The target is a DUF600 family protein from Microbulbifer.

Target sequence: MTEEQLIYKSIAQLIYNVTPDSRKKIHFIFFKKPHSHVTTIWNGNYLEKEGSFTLKHDASKAINDLFLTLYEKQSDFNLANWNVVHFILHENGSKFEIKYDFSSELDEKKLPFWKYCNRYKKPENKKAKFLRFLHFKWFRRA

Starting nanobody, numbered sequentially along the chain: QVQLQESGGGLVQAGGSLRLSCAASGSTEDIYSMGWYRQAPGKQREFVAISVLGKEHYAGSVKGRFTISRDNAKNTVYLQMNSLEPEDTAVYYCNVLDYYGSYWGQGTQVTVSA

A model of the two together, with the target as the first chain:
Amino acid sequence: MTEEQLIYKSIAQLIYNVTPDSRKKIHFIFFKKPHSHVTTIWNGNYLEKEGSFTLKHDASKAINDLFLTLYEKQSDFNLANWNVVHFILHENGSKFEIKYDFSSELDEKKLPFWKYCNRYKKPENKKAKFLRFLHFKWFRRA
Amino acid sequence: QVQLQESGGGLVQAGGSLRLSCAASGSTEDIYSMGWYRQAPGKQREFVAISVLGKEHYAGSVKGRFTISRDNAKNTVYLQMNSLEPEDTAVYYCNVLDYYGSYWGQGTQVTVSA
């Protein structure tokens, strides 16, 4: 098992352990800035006001630190070319997916993060390309 | 299958210290993450500390006061808790990850009196 895979499974478990309703699909968006980050999280297939929730600061910080560790590890292999990662934990922690993106508009502050997130309020464009798109089968036991 | 046994909880006055232990037994060769969570009555379970890939991560509320450590030869994780505050009162749970899944201990009560 690769170090990257171990980090992914640890992120999945941490999200599962601290979310209010892990029986539903959980989406976690991490936007990496040079000296900070912005995140959002929601239950369900689409980002809706009532599906959005806030993790306690300590939980979100731990998850963010794991993503920063992932970025550091990926830098050793020239894979740290993203500024957005979309982590999806499926119902009951049954599996998880990871999608990477780079948005120059976010990076250059020409697009506010909440507008970038509008893409999640509707069905994903099936023709969309990602830098990397990873699927992991992960059977979660309570 | 992994079985977990937590120990080390108890009653302590504010400013005091406790050391929690979580020993893993059974099929332990594939364990890659060990950590601690806590839950106060009527509250959501919250993250405390995790050890993965030789790195430790802490909740901000405990950083500098709590230290997680592992003894891989004994498959045991420890949580050294110093400068305890009443807000640290909770049931503390050990969590272990291997290739196949996640395992939880039964919990150990920590109570910090003013």

All structures and binding outcomes described here are predicted by computation, not measured.

## Trial 1: CDR positions 32, 52, 53 and 102

The binder substitutions Tyr32→Asp (CDR1), Val52→Glu and Leu53→Ile (CDR2), and Ser102→Tyr (CDR3) together rank worse than the starting design. Neither sequence is placed reliably on the target, so contacts cannot explain the difference.

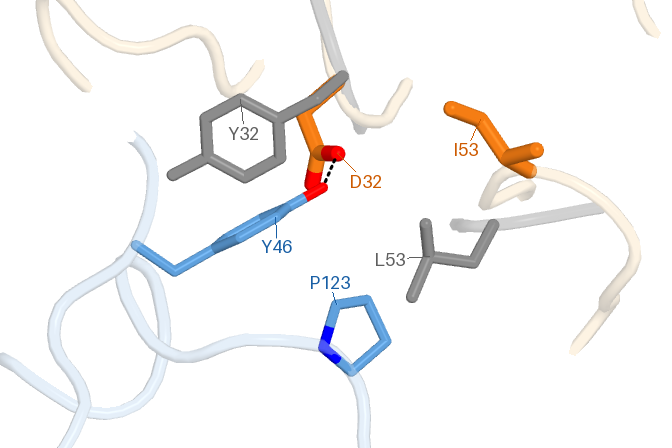
Tyr32→Asp and Leu53→Ile with target Tyr46 and Pro123, the old binder laid onto the new pose, with old side chains gray, new ones orange and target residues blue. These views use one predicted model apiece and draw its polar contacts as dashes; the text goes by what most predictions agree on, which may be fewer bonds.

## Trial 2: CDR1 and CDR3

Combining Ser33→Thr in CDR1 with Asn95→Arg, Leu97→Thr and Ser102→Asn in CDR3 gives a variant that scores below the start. Its position on the target is also uncertain, and no single substitution can be held responsible.

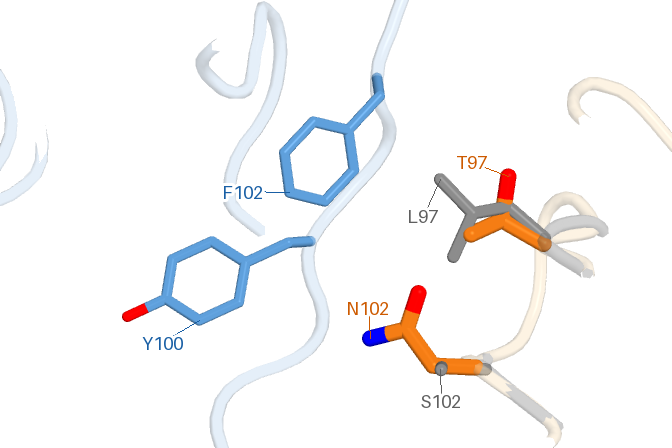
Ser102→Asn and Leu97→Thr with target Tyr100 and Phe102, the old binder laid onto the new pose.

## Trial 3: Position 95

On its own, Asn95→Arg in CDR3 is computed to be unfavorable. A short, neutral amide gives way to a long, positively charged side chain, but without a dependable pose the cause remains open. The starting design is kept.

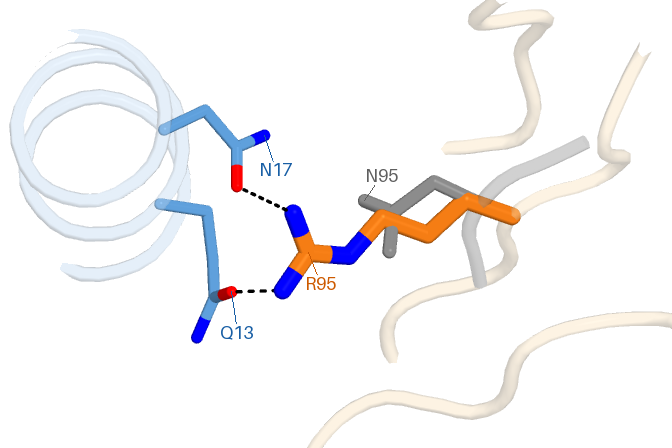
Asn95→Arg with target Gln13 and Asn17.

## Trial 4: Position 59

Ala59→Tyr, in the binder's CDR2, ranks better than the start and is carried forward. A well-defined complex now appears, in which Tyr59 lies against target Asp58, Lys61, Ala62 and Asp65 and hydrogen-bonds to Asp65. A broad ring with a polar tip plausibly suits this largely charged helical surface, offering both packing and a hydrogen bond that alanine's methyl group cannot.

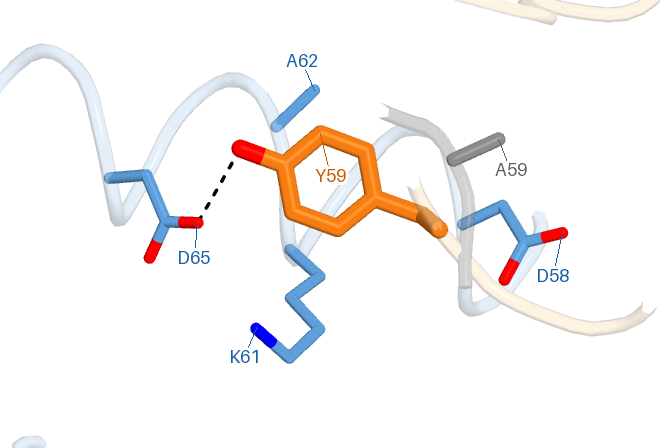
Ala59→Tyr with target Asp58, Lys61, Ala62 and Asp65.

## Trial 5: Position 97

Leu97→Asn in CDR3 scores below the best design so far and is dropped. Leu97 rests against Ser10 and Gln13 on the target's N-terminal helix, whereas the asparagine variant has no reliable placement. Although both target residues are polar, the result suggests that leucine's nonpolar packing matters more here than an amide's capacity for hydrogen bonds.

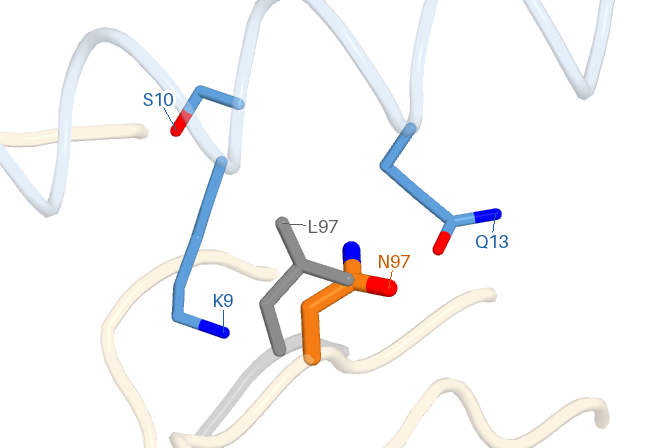
Leu97→Asn with target Lys9, Ser10 and Gln13.

## Trial 6: Positions 32, 53, 59 and 102

Tyr32→Phe, Leu53→Ile, Tyr59→Thr and Ser102→Ala, spread over the three CDRs, are together computed to be favorable, and all are retained. Phe32 keeps tyrosine's contact with target Leu6 and adds Lys9, whose aliphatic stem can suit a nonpolar ring. Ile53 meets target Glu3 and Leu6 but loses Ile7. Thr59 covers less of the target than tyrosine, touching and hydrogen-bonding to Asp58.

Ala102 gives up serine's hydrogen bond to target Gln13 and only grazes Gln13 and Arg141. The backbone of binder Tyr99 also loses its hydrogen bond to target Lys9. With so many losses, the contacts do not readily explain the gain, which belongs to the set as a whole.

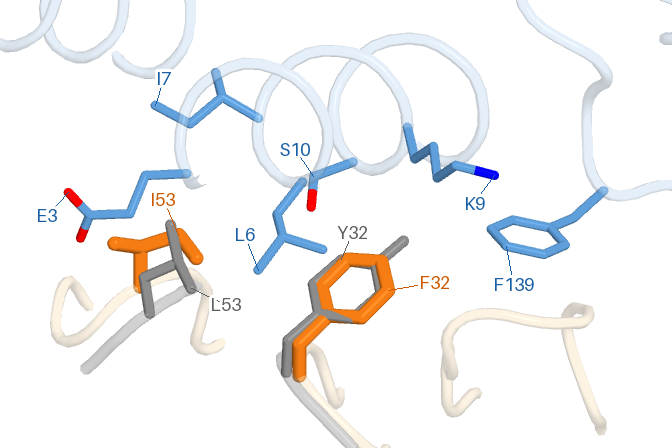
Leu53→Ile and Tyr32→Phe with target Glu3, Leu6, Ile7, Lys9, Ser10 and Phe139.

## Trial 7: Positions 53 and 97

Ile53→Leu in CDR2 with Leu97→Asn in CDR3 ranks far worse than the best design so far. Before the change, Ile53 contacts target Glu3 and Leu6, and Leu97 contacts Gln13 and Phe139. Afterward the pose is uncertain. Asn97 is the likelier cause, given its effect alone in trial 5, but this pair cannot separate the two.

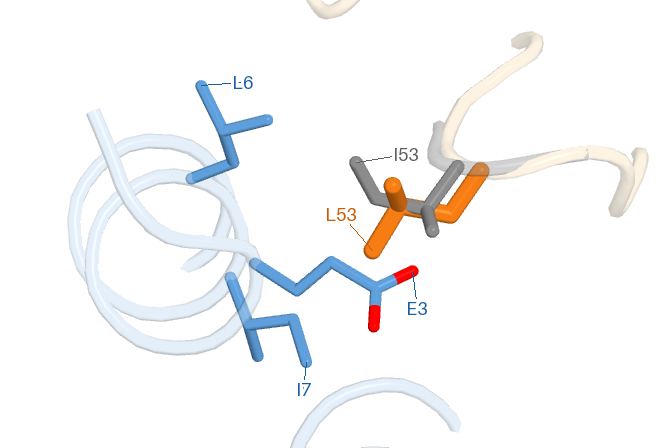
Ile53→Leu with target Glu3, Leu6 and Ile7.

## Trial 8: Position 57

With His57→Phe in CDR2, the binder scores above the best design so far and replaces it. Histidine touches only target Asp65, while phenylalanine extends along that helix to Leu66 and Thr69. The larger, nonpolar ring is probably a better partner for a leucine and a threonine methyl group. The gain comes even though binder Val52 loses contact with target Ser10 and Leu66, and Thr59 loses a hydrogen bond to target Asp58.

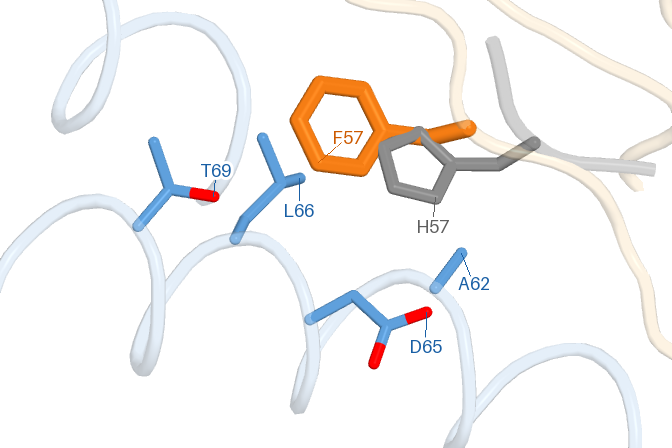
His57→Phe with target Ala62, Asp65, Leu66 and Thr69.

## Trial 9: Position 57

Phe57→Pro is computed to be strongly unfavorable, so phenylalanine stays. The ring that covers target Asp65, Leu66 and Thr69 is removed, and the binder can no longer be placed with confidence. Proline has little reach and restricts the backbone, so lost packing and a distorted CDR2 may both contribute.

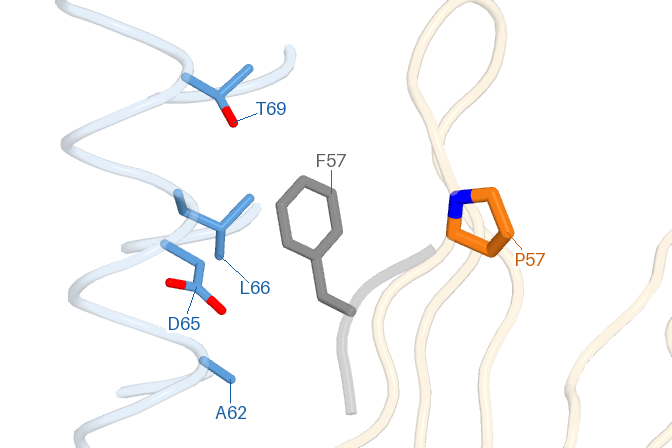
Phe57→Pro with target Ala62, Asp65, Leu66 and Thr69, the variant laid onto the earlier design's pose.

## Trial 10: Positions 59 and 97

The pair Thr59→Tyr (CDR2) and Leu97→Asn (CDR3) scores far below the best design so far. In that design, Thr59 touches target Asp58 and hydrogen-bonds to its backbone, and Leu97 lies against target Gln13. The variant has no settled pose. Tyr59 is favorable in trial 4, while every Asn97 variant loses its placement, so suspicion again falls mainly on position 97.

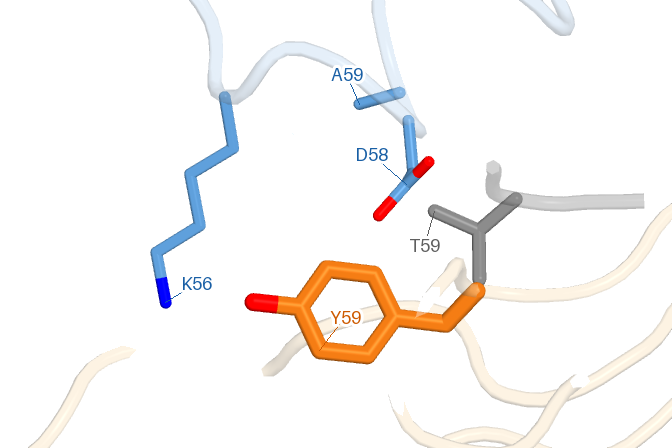
Thr59→Tyr with target Lys56, Asp58 and Ala59.

## Trial 11: Position 53

Made alone, Ile53→Leu in CDR2 ranks worse than the best design so far and is not kept. In this background both isomers contact target Glu3, Leu6 and Ile7. The variant even gains packing between binder Tyr37 and target Leu14, along with hydrogen bonds to target Asp58 from binder Thr59 and the Gly60 backbone. The contacts therefore do not account for the decline.

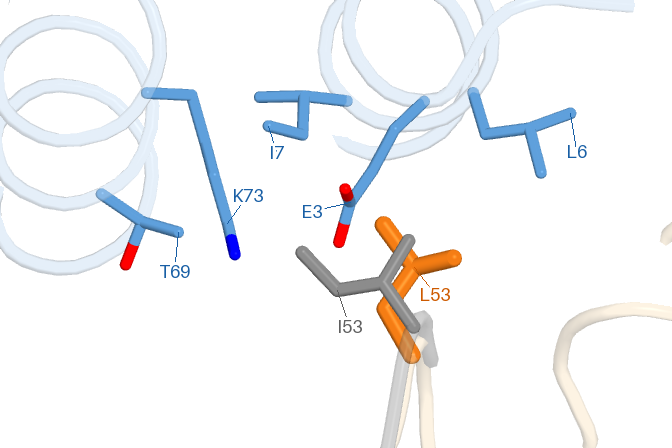
Ile53→Leu with target Glu3, Leu6, Ile7, Thr69 and Lys73.

## Trial 12: Position 55

Lys55→Leu in CDR2 is computed to be unfavorable, and lysine is retained. Both side chains touch target Thr69, but only lysine forms a salt bridge with target Glu72. Losing that charge pair is the likely cost. It apparently outweighs a regained hydrogen bond from the binder's Tyr99 backbone to target Lys9 and the separation of two positive charges, binder Lys63 and target Lys61.

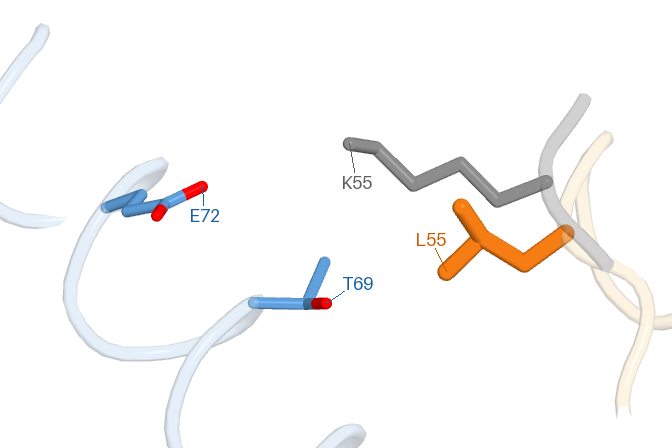
Lys55→Leu with target Thr69 and Glu72.

## Trial 13: Positions 32 and 53

Phe32→Trp in CDR1 together with Ile53→Tyr in CDR2 ranks far worse than the best design so far. Trp32 keeps target Leu6 and Lys9, adds Met1 and hydrogen-bonds to Ser10. Tyr53 keeps target Glu3 and Ile7, leaves Leu6, reaches Thr69 and Lys73, and hydrogen-bonds to Glu3 and Lys73.

Elsewhere, binder Phe47 trades target Leu14 for Asp58 and Ala59, and binder Phe57 gains target Ala62. Binder Tyr99 loses target Leu6, and the salt bridge from binder Lys55 to target Glu72 breaks. The bulkier rings may push the binder out of its earlier fit, exchanging nonpolar packing for less useful polar contacts, though their separate effects are unknown.

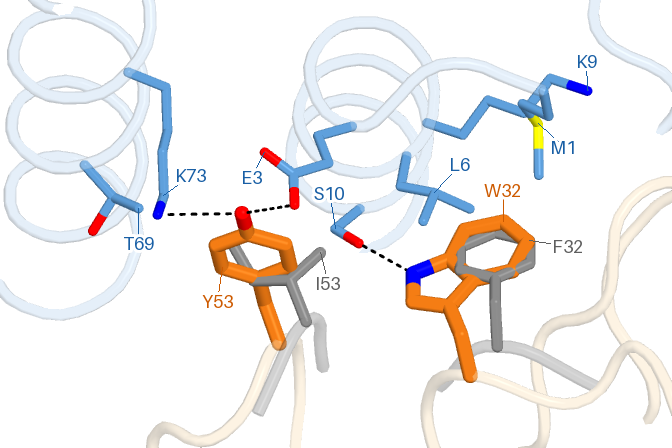
Ile53→Tyr and Phe32→Trp with target Met1, Glu3, Leu6, Lys9, Ser10, Thr69 and Lys73.

## Trial 14: Positions 53 and 58

The CDR2 substitutions Ile53→Leu and Tyr58→Lys jointly score above the best design so far, and both are carried forward. Leu53 meets the same target residues as isoleucine: Glu3, Leu6 and Ile7. Binder Tyr58 only brushes target Ala62, and Lys58 makes no lasting contact. Binder Val52 regains target Ser10 and Leu66, Phe47 adds target Ala59, and binder Lys63 is no longer near target Lys61.

Since Ile53→Leu alone ranks worse in trial 11, the gain depends on Tyr58→Lys, at least alongside Leu53. Its effect seems indirect, perhaps allowing neighboring residues to settle against the target.

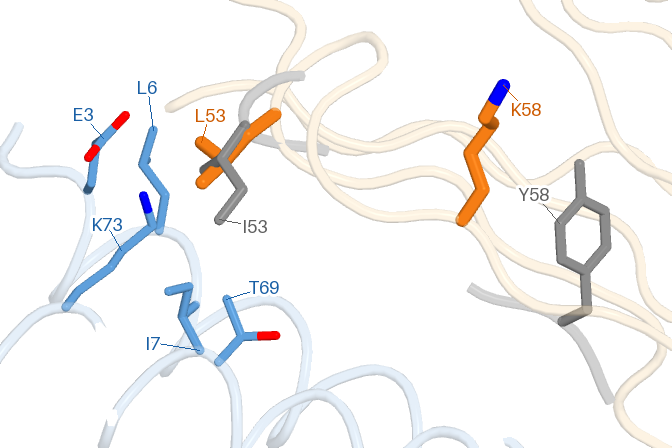
Ile53→Leu and Tyr58→Lys with target Glu3, Leu6, Ile7, Thr69 and Lys73.

## Trial 15: Positions 53 and 97

Leu53→Pro (CDR2) combined with Leu97→Ile (CDR3) is computed to be highly unfavorable. Pro53 loses leucine's hold on target Glu3, Leu6 and Ile7, while Ile97 keeps Gln13 and adds Lys9. The pose shifts: binder Phe32 trades target Lys9 for Ile7, Val52 leaves target Ser10, and Asn95 loses its hydrogen bond to target Asn17. Binder Lys55 gains a hydrogen bond to target Thr69, but binder Arg45 approaches the like-charged target Arg141. Proline's lost packing is a plausible cause, although Ile97 may share responsibility.

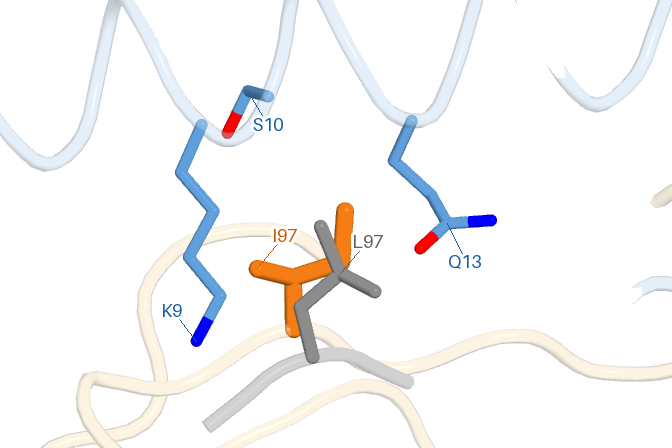
Leu97→Ile with target Lys9, Ser10 and Gln13.

## Trial 16: Positions 32 and 33

In CDR1, Phe32→Leu with Ser33→Asp ranks worse than the best design so far. Leu32 keeps target Leu6 but loses Lys9, and binder Leu53 loses target Glu3. Asp33 hydrogen-bonds to target Ser10, which serine scarcely reaches. The new bond apparently does not repay the lost packing or the possible cost of partly burying a charge.

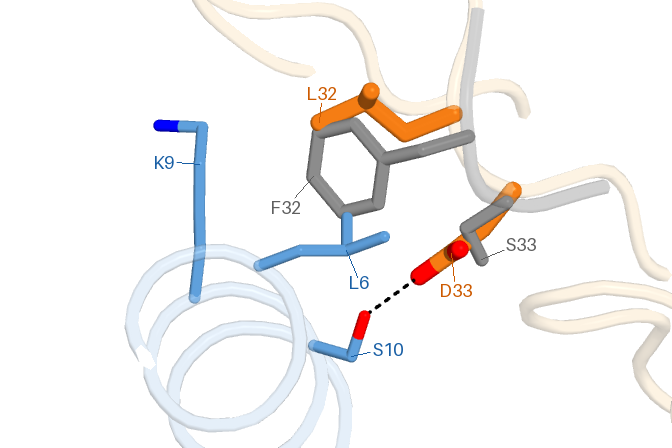
Phe32→Leu and Ser33→Asp with target Leu6, Lys9 and Ser10.

## What the predictions favor

The best design overall comes from trial 14. It ranks far better than the start, has a confidently predicted interface, and differs by Tyr32→Phe, His57→Phe, Tyr58→Lys, Ala59→Thr and Ser102→Ala.

Final sequence: QVQLQESGGGLVQAGGSLRLSCAASGSTEDIFSMGWYRQAPGKQREFVAISVLGKEFKTGSVKGRFTISRDNAKNTVYLQMNSLEPEDTAVYYCNVLDYYGAYWGQGTQVTVSA

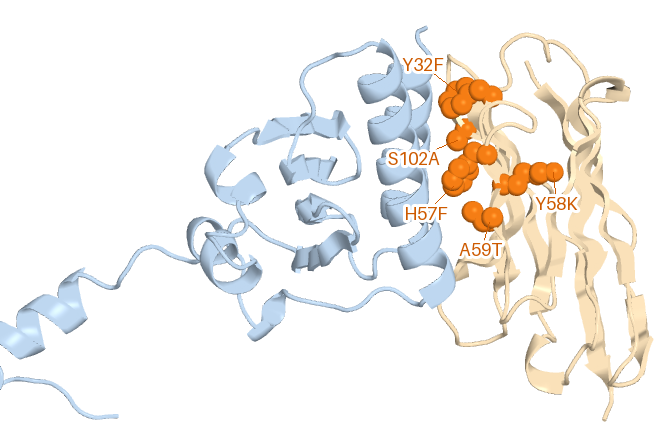
The whole final complex, with the target pale blue, the binder pale orange and side chains that differ from the start as orange spheres.

The predictions favor mostly nonpolar coverage of two helical stretches of the target. On the N-terminal helix, binder Phe32 covers Leu6 and Lys9, Leu53 covers Glu3, Leu6 and Ile7, and Leu97 lies against Gln13, while binder Tyr99 reaches target Met1 and Leu6. On the later helix, binder Phe57 covers Asp65 and Leu66, and Thr59 meets Ala62. Binder Val52 bridges the two at target Ser10 and Leu66, as does framework Phe47 at target Leu14, Asp58, Ala59 and Ala62.

Polar contacts complete the modelled interface. Target Asn17 hydrogen-bonds to binder Tyr37 and Asn95 and lies against binder Trp104. Binder Glu46 forms a salt bridge with target Lys56, and the binder's Val62 backbone hydrogen-bonds to target Asp58.

For predicted binding, the best-supported binder choices are phenylalanine at 57, leucine at 97, and lysine rather than leucine at 55. Combined substitutions also point to phenylalanine at 32, an aliphatic side chain at 53 and, with Leu53, lysine at 58. The predictions disfavor Asn97, Pro57 and Arg95 and, with less certainty about the individual cause, Pro53 and the bulky Trp32–Tyr53 pair. Against this target, extra hydrogen bonds do not appear to compensate for disturbed nonpolar packing.